Engineer: Which surface of the target, a DNA-(apurinic or apyrimidinic site) lyase, does this nanobody cover?

The target sequence is: MELARFVSLFRGRKTPIKSALLNQKLLSGVGNIYADESLFRALVRPRRRAASMTRDQLGRLYQAVQEVLKEAIALGGSSISDYVDSDGEEGFFQLQHRVYGREGEPCLVCKAPVKRVVIAGRSAHYCPKCQK

The starting nanobody is: EVQLVESGGGLVQPGGSLRLSCAASGGTFSTSVFGWFRQAPGKEREFVAAIYVPLDVKAYADSVKGRFTISADNSKNTAYLQMNSLKPEDTAVYYCAKARPGRYADWGQGTLVTVSS

Co-folded model of the target and the binder:
Amino acid sequence: MELARFVSLFRGRKTPIKSALLNQKLLSGVGNIYADESLFRALVRPRRRAASMTRDQLGRLYQAVQEVLKEAIALGGSSISDYVDSDGEEGFFQLQHRVYGREGEPCLVCKAPVKRVVIAGRSAHYCPKCQK
Amino acid sequence: EVQLVESGGGLVQPGGSLRLSCAASGGTFSTSVFGWFRQAPGKEREFVAAIYVPLDVKAYADSVKGRFTISADNSKNTAYLQMNSLKPEDTAVYYCAKARPGRYADWGQGTLVTVSS
């Protein structure tokens, strides 16, 4: 999927960006774990309205989603474990999580406690200082 | 039952090209991760390339970057590995695999690639 196509998926959407990422009609295959990790790398809060994202911010999110997924699929060749997130959802491969499942732990970048909130029935994990 | 059938292996001279195919049945193709692995005689199986089909996200081992290209065709439920600029070190049995959560769990029987003068 090209960047321009990715950006067009979110134009005009008033829902939280995390909910838009998880919307299987828009973008199949991005799960709860990968959404949180991608939003952290892109420095975007999961409640941020998709329509409020600038093109530069969506470009960073696009890159982050690709990087997280590339790491996940490459890891499957070296180490295998069954993984289930806090909502009972399984990821394809275990990642070195920066925010997911780390509520109350220090952010690896700025040391602020990682927060957990519920968005549309799913846990969302983020750093309140790094992500805007 | 997921079944994976590799094809396209054979004997090729150094510098040559081969295209491997992995025909998948018995599962969902368009939402899956497929990988190519290889095992040379006396060595452990090693990762070569993988594709996350829904977003066309690709990963490669360093030893094959720039020479190999993984792709997928949803209409044929088939993953491909285009191998260019082949070297004797690429000689191995090549396996296609489909991921399940946390691991590559479904494997084909393998196809032999021999790169020799």

Analyst: It covers a helical face with neighbouring loops and strands. Numbering runs sequentially along each chain, not by an antibody scheme. Every structure and binding outcome here is computed, with no measurement behind it.

Engineer: The first step is A50R+L55F+A99I, with mutations always in the nanobody. In CDR2, A50 grazes target I73 and L55 lies against M1 and L27; in CDR3, A99 meets F93. Is affinity expected to increase?

Analyst: No, a large decrease is expected, with no reliable pose. All three side chains grow, so crowding is plausible, but the blame cannot be divided.

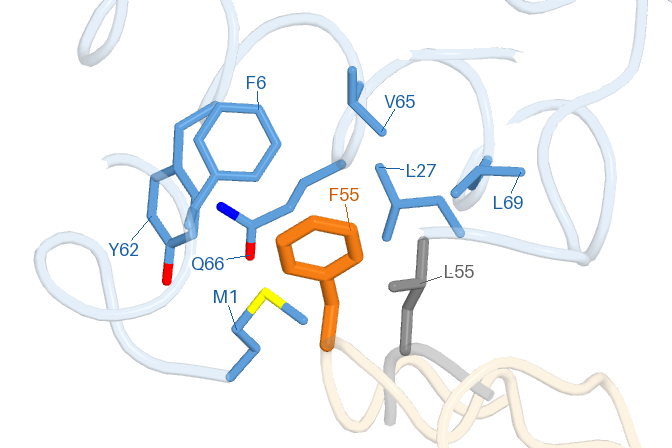
L55F near target M1 and L27, with the old side chain gray, the new one orange and target residues blue. Here and below, any dashes link polar atoms that lie close in one sampled model; the text counts only contacts that most of the models share.

Engineer: Next is G102P in CDR3, where glycine makes a backbone hydrogen bond with target F92. True or false: the variant binds less tightly than the running best.

Analyst: False; predicted binding is roughly equal, and the starting design stays. Proline loses that bond and only brushes target S79 and D82, while nanobody F47 gains contact with A74. The bond appears dispensable.

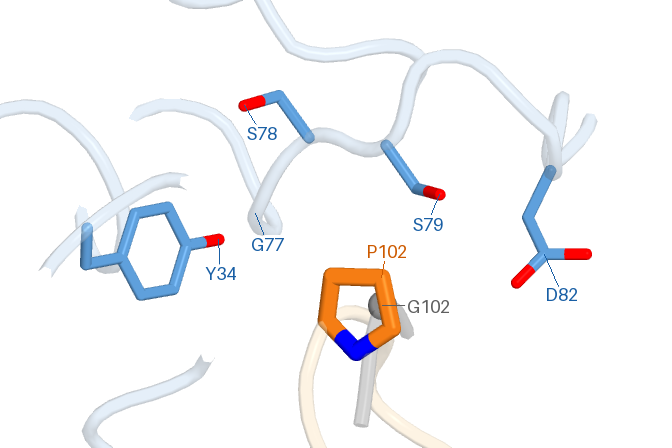
G102P near target S79 and D82, with the old binder laid onto the new pose.

Engineer: Y52 in CDR2 hydrogen-bonds to the backbone of target G29 and rests against G29 and L69. What is the expected outcome of Y52R?

Analyst: Probably greatly diminished binding, with no dependable placement. A flexible, charged arginine is presumably a poor substitute for a ring that covers a leucine and positions a hydroxyl.

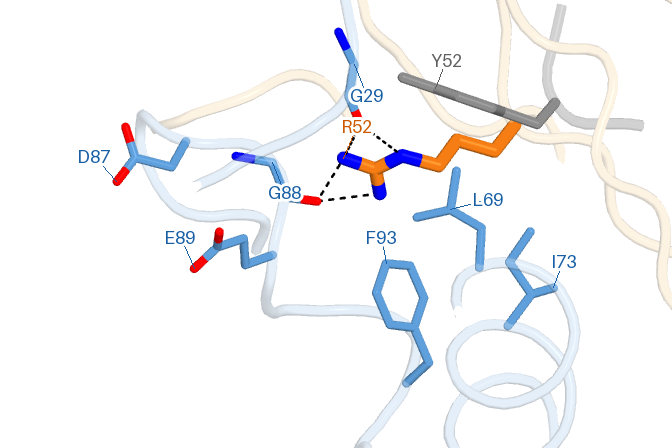
Y52R near target G29 and L69.

Engineer: A59 in CDR2 sits against target I73 and A74. Is A59W likely to strengthen binding?

Analyst: No, it probably weakens it, and the pose becomes uncertain. There may be too little room for an indole so close to the helix.

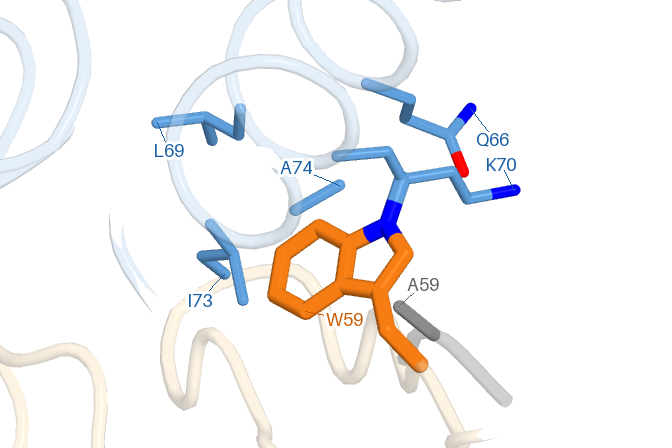
A59W near target I73 and A74.

Engineer: Take T31Y+L55F+A99S. T31 in CDR1 skims target F92, L55 meets M1 and L27, and A99 meets F93. Does the variant hold on as well as before?

Analyst: No, it is predicted to hold on less well, without a settled pose. L55F has now appeared in two losses, but never alone, so it is only a suspect.

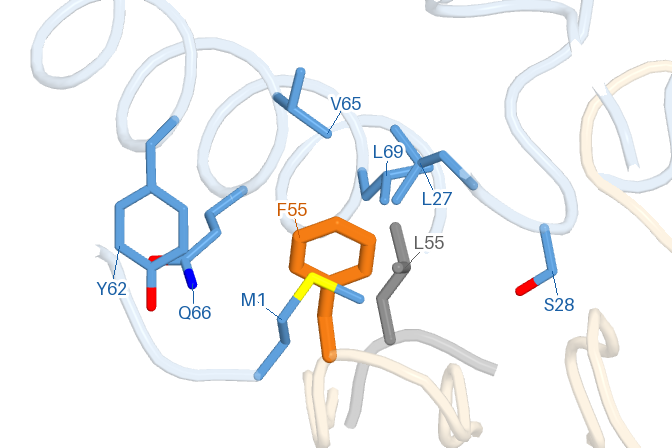
L55F near target M1, L27 and S28.

Engineer: What does T31N+Y52T do to affinity? T31 has that faint contact with target F92, and Y52 engages G29 and L69.

Analyst: It reduces predicted affinity and leaves no trustworthy pose. Threonine may be too short to do the tyrosine's job, though T31N could contribute.

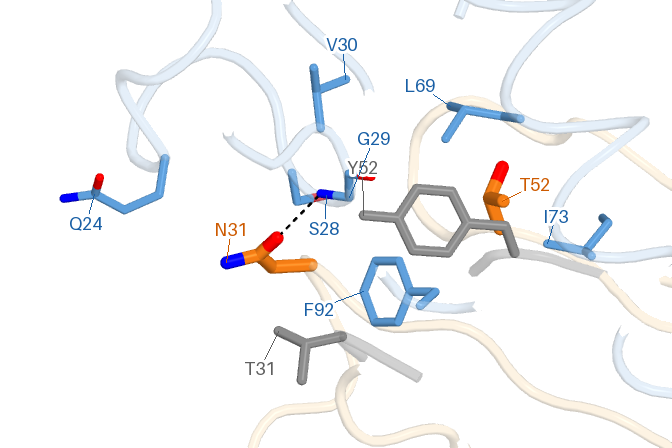
Y52T and T31N near target G29, L69 and F92.

Engineer: In CDR3, P101 touches target E90, R103 forms a salt bridge with D82, and Y104 lies against F93. Is P101T+R103M+Y104D expected to increase affinity?

Analyst: No, a large decrease is expected, and the pose is unresolved. Removing a positive charge and adding a negative one plausibly suits this acidic patch badly. An aromatic ring goes too, so no single cause stands out.

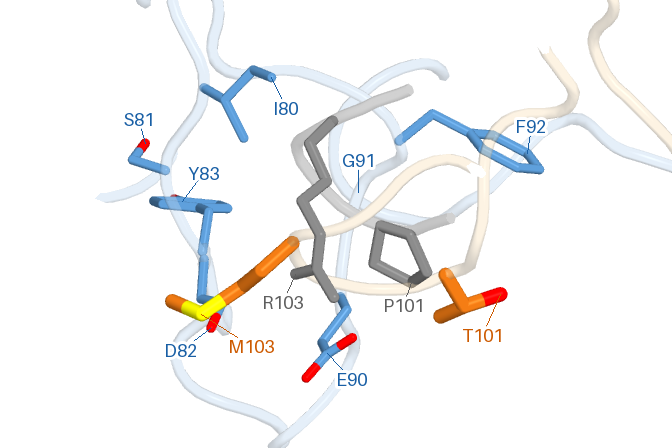
R103M and P101T near target D82 and E90, with the variant laid onto the earlier design's pose.

Engineer: Now S32Y+G102F+Y104F. S32 in CDR1 has no stable contact, G102 bonds to the backbone of target F92, and Y104 meets F93. True or false: this binds less tightly than the running best.

Analyst: False; it is predicted to bind more tightly and becomes the running best. Y32 reaches target G29 and F104 settles against G77, while F102 has no consistent partner. Glycines leave the backbone exposed, which may suit flat rings, but no mutation earns the credit alone.

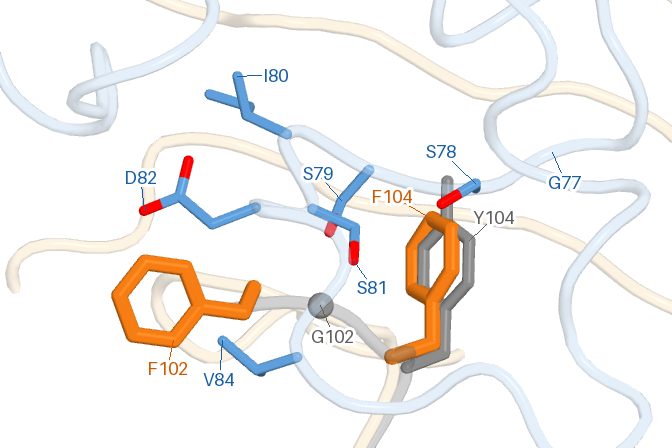
G102F and Y104F near target G77, S79 and D82, with the old binder laid onto the new pose.

Engineer: From there, what is the expected outcome of Y32G+F102G? Y32 rests on target G29, and F102 has no regular contact.

Analyst: Probably diminished binding, with no credible pose. Losing the ring over G29 could matter, as could loosening two loops with glycines.

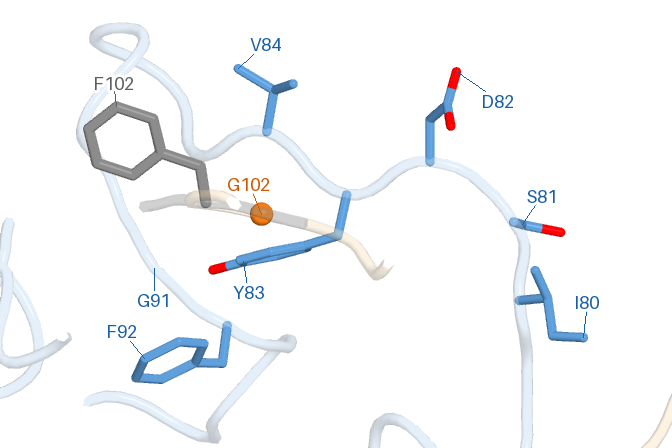
F102G near target D82 and F92.

Engineer: V57 in CDR2 nestles against target Q66, L69 and K70. Is V57I likely to strengthen binding?

Analyst: No, it probably weakens it, so valine stays. Isoleucine touches the same residues, and nanobody A99 gains contact with F92. The contacts do not explain the loss.

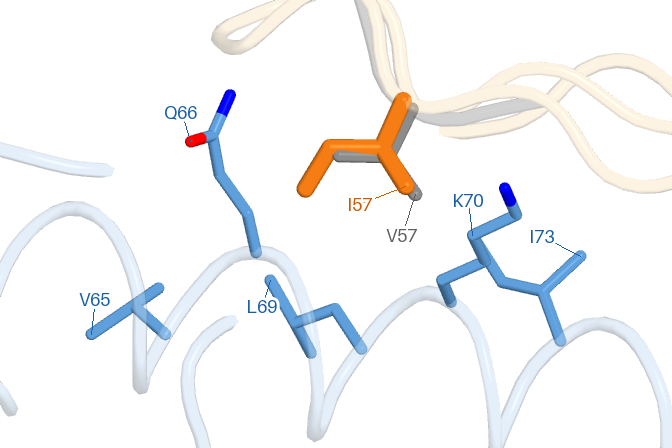
V57I near target Q66, L69 and K70.

Engineer: A50 only grazes target I73. Does the A50G variant hold on as well as before?

Analyst: Yes, and it is predicted to hold even better, making it the running best. G50 still just brushes I73, but framework F47 now presses against that isoleucine. Removing the methyl may let the surfaces settle closer.

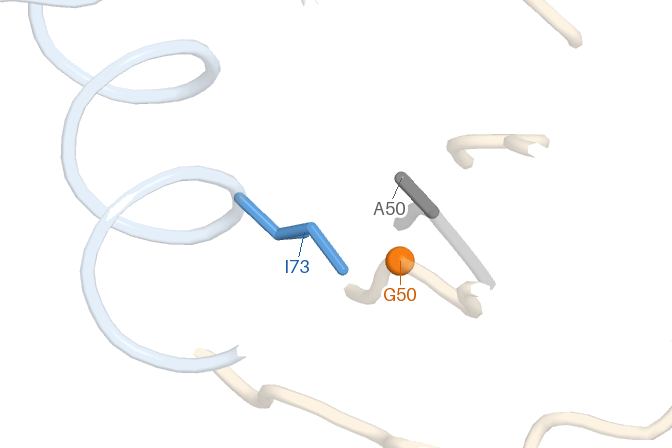
A50G beside target I73.

Engineer: What does Y52I+L55M+R100T do to affinity? Y52 now bonds to the backbone of target S28 and touches S28 and L69. L55 meets M1 and L27, and R100 in CDR3 has no lasting contact.

Analyst: It sharply reduces predicted affinity. I52 touches target L69 and I73 but loses the hydrogen bond. M55 keeps leucine's partners and adds a backbone bond to M1, while T100 skims F92. The new contacts may not repay the loss of tyrosine, though its effect is not isolated.

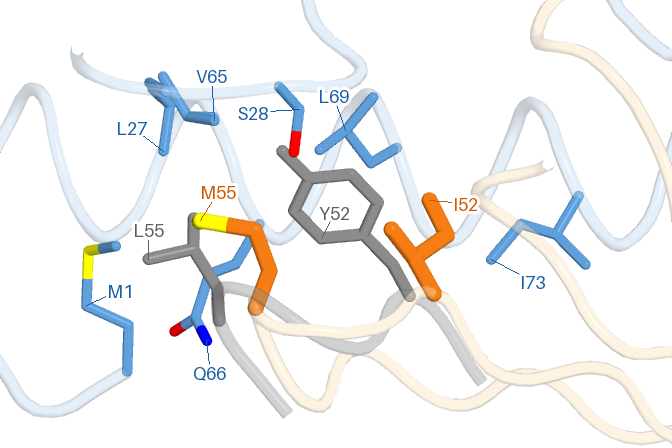
L55M and Y52I near target M1, L27, S28 and L69.

Engineer: Y32 lies against target S28 and G29, and Y52 engages S28 and L69. Is Y32W+Y52Q expected to increase affinity?

Analyst: No, a decrease is expected. W32 has no stable contact, and Q52 keeps L69 but not the bond to S28. Nanobody L55 gains a backbone bond to M1, while F47 loses A74. The weakened hold on the S28 loop is a likely cause.

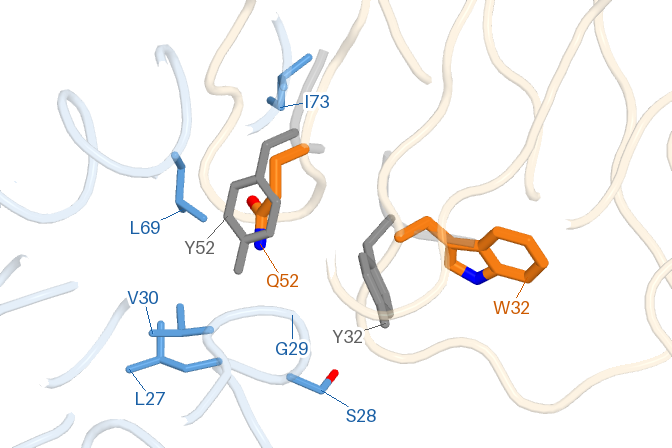
Y52Q and Y32W near target S28, G29 and L69.

Engineer: Consider A59S+P101G, where A59 sits against target I73 and A74 and P101 brushes E90. True or false: it binds less tightly than the running best.

Analyst: False; tighter binding is predicted, and both mutations are carried forward. S59 keeps I73, and G101 has no steady partner. Nanobody F102 gains target A72, while F47 loses A74. Glycine may free CDR3 to seat F102, but serine's share is unknown.

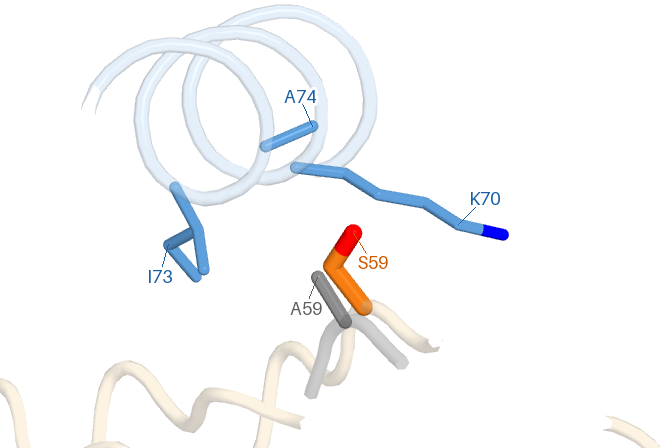
A59S near target I73 and A74.

Engineer: Y52 bonds to the backbone of target S28 and covers L69, and S59 touches I73. What is the expected outcome of Y52M+S59R?

Analyst: Probably greatly diminished binding, with no convincing pose. Methionine lacks the ring and hydroxyl, and arginine may crowd position 59, as tryptophan seemed to.

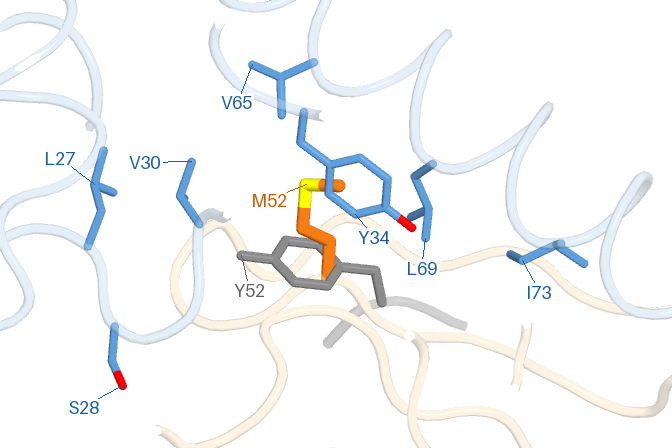
Y52M near target S28 and L69.

Engineer: Which design is best overall?

Analyst: The one carrying S32Y+A50G+A59S+P101G+G102F+Y104F. It has a confidently modelled interface and is predicted to bind far better than the start.

Its sequence is: EVQLVESGGGLVQPGGSLRLSCAASGGTFSTYVFGWFRQAPGKEREFVAGIYVPLDVKSYADSVKGRFTISADNSKNTAYLQMNSLKPEDTAVYYCAKARGFRFADWGQGTLVTVSS

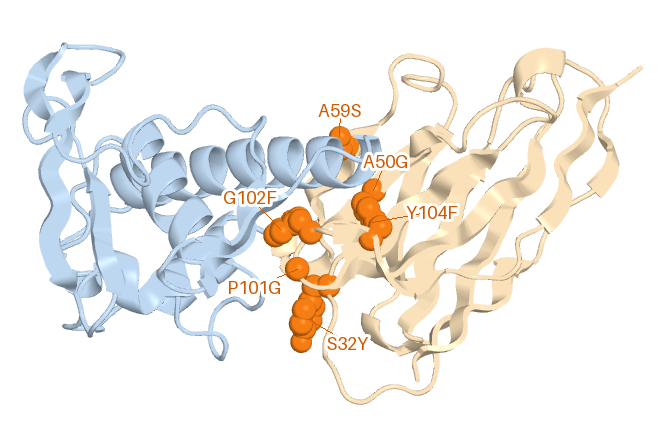
The whole final complex, with the target pale blue, the binder pale orange and side chains that differ from the start as orange spheres.

Engineer: What does this target want from a binder?

Analyst: The predictions favor aromatic cover for its helical face. In the final model, nanobody F102 lies against target Y34, L69, A72, I73 and F92. F47 covers I73 and G77, F37 meets G77, and F104 rests on G76 and G77.

At the target's S28 loop, they favor tyrosines at nanobody positions 32 and 52, with Y52 bonding to the backbone and covering L69. Nearby, P54 makes a backbone bond with target M1, L55 meets M1 and L27, and V57 fits against Q66, L69 and K70. R103 supplies a positive charge for target D82, though it is never tested alone.

They also favor small residues facing target I73: glycine at nanobody position 50, and alanine or serine at 59. Avoid bulk at those positions, isoleucine at 57 and, above all, replacing Y52, since every variant lacking it is predicted to bind less well.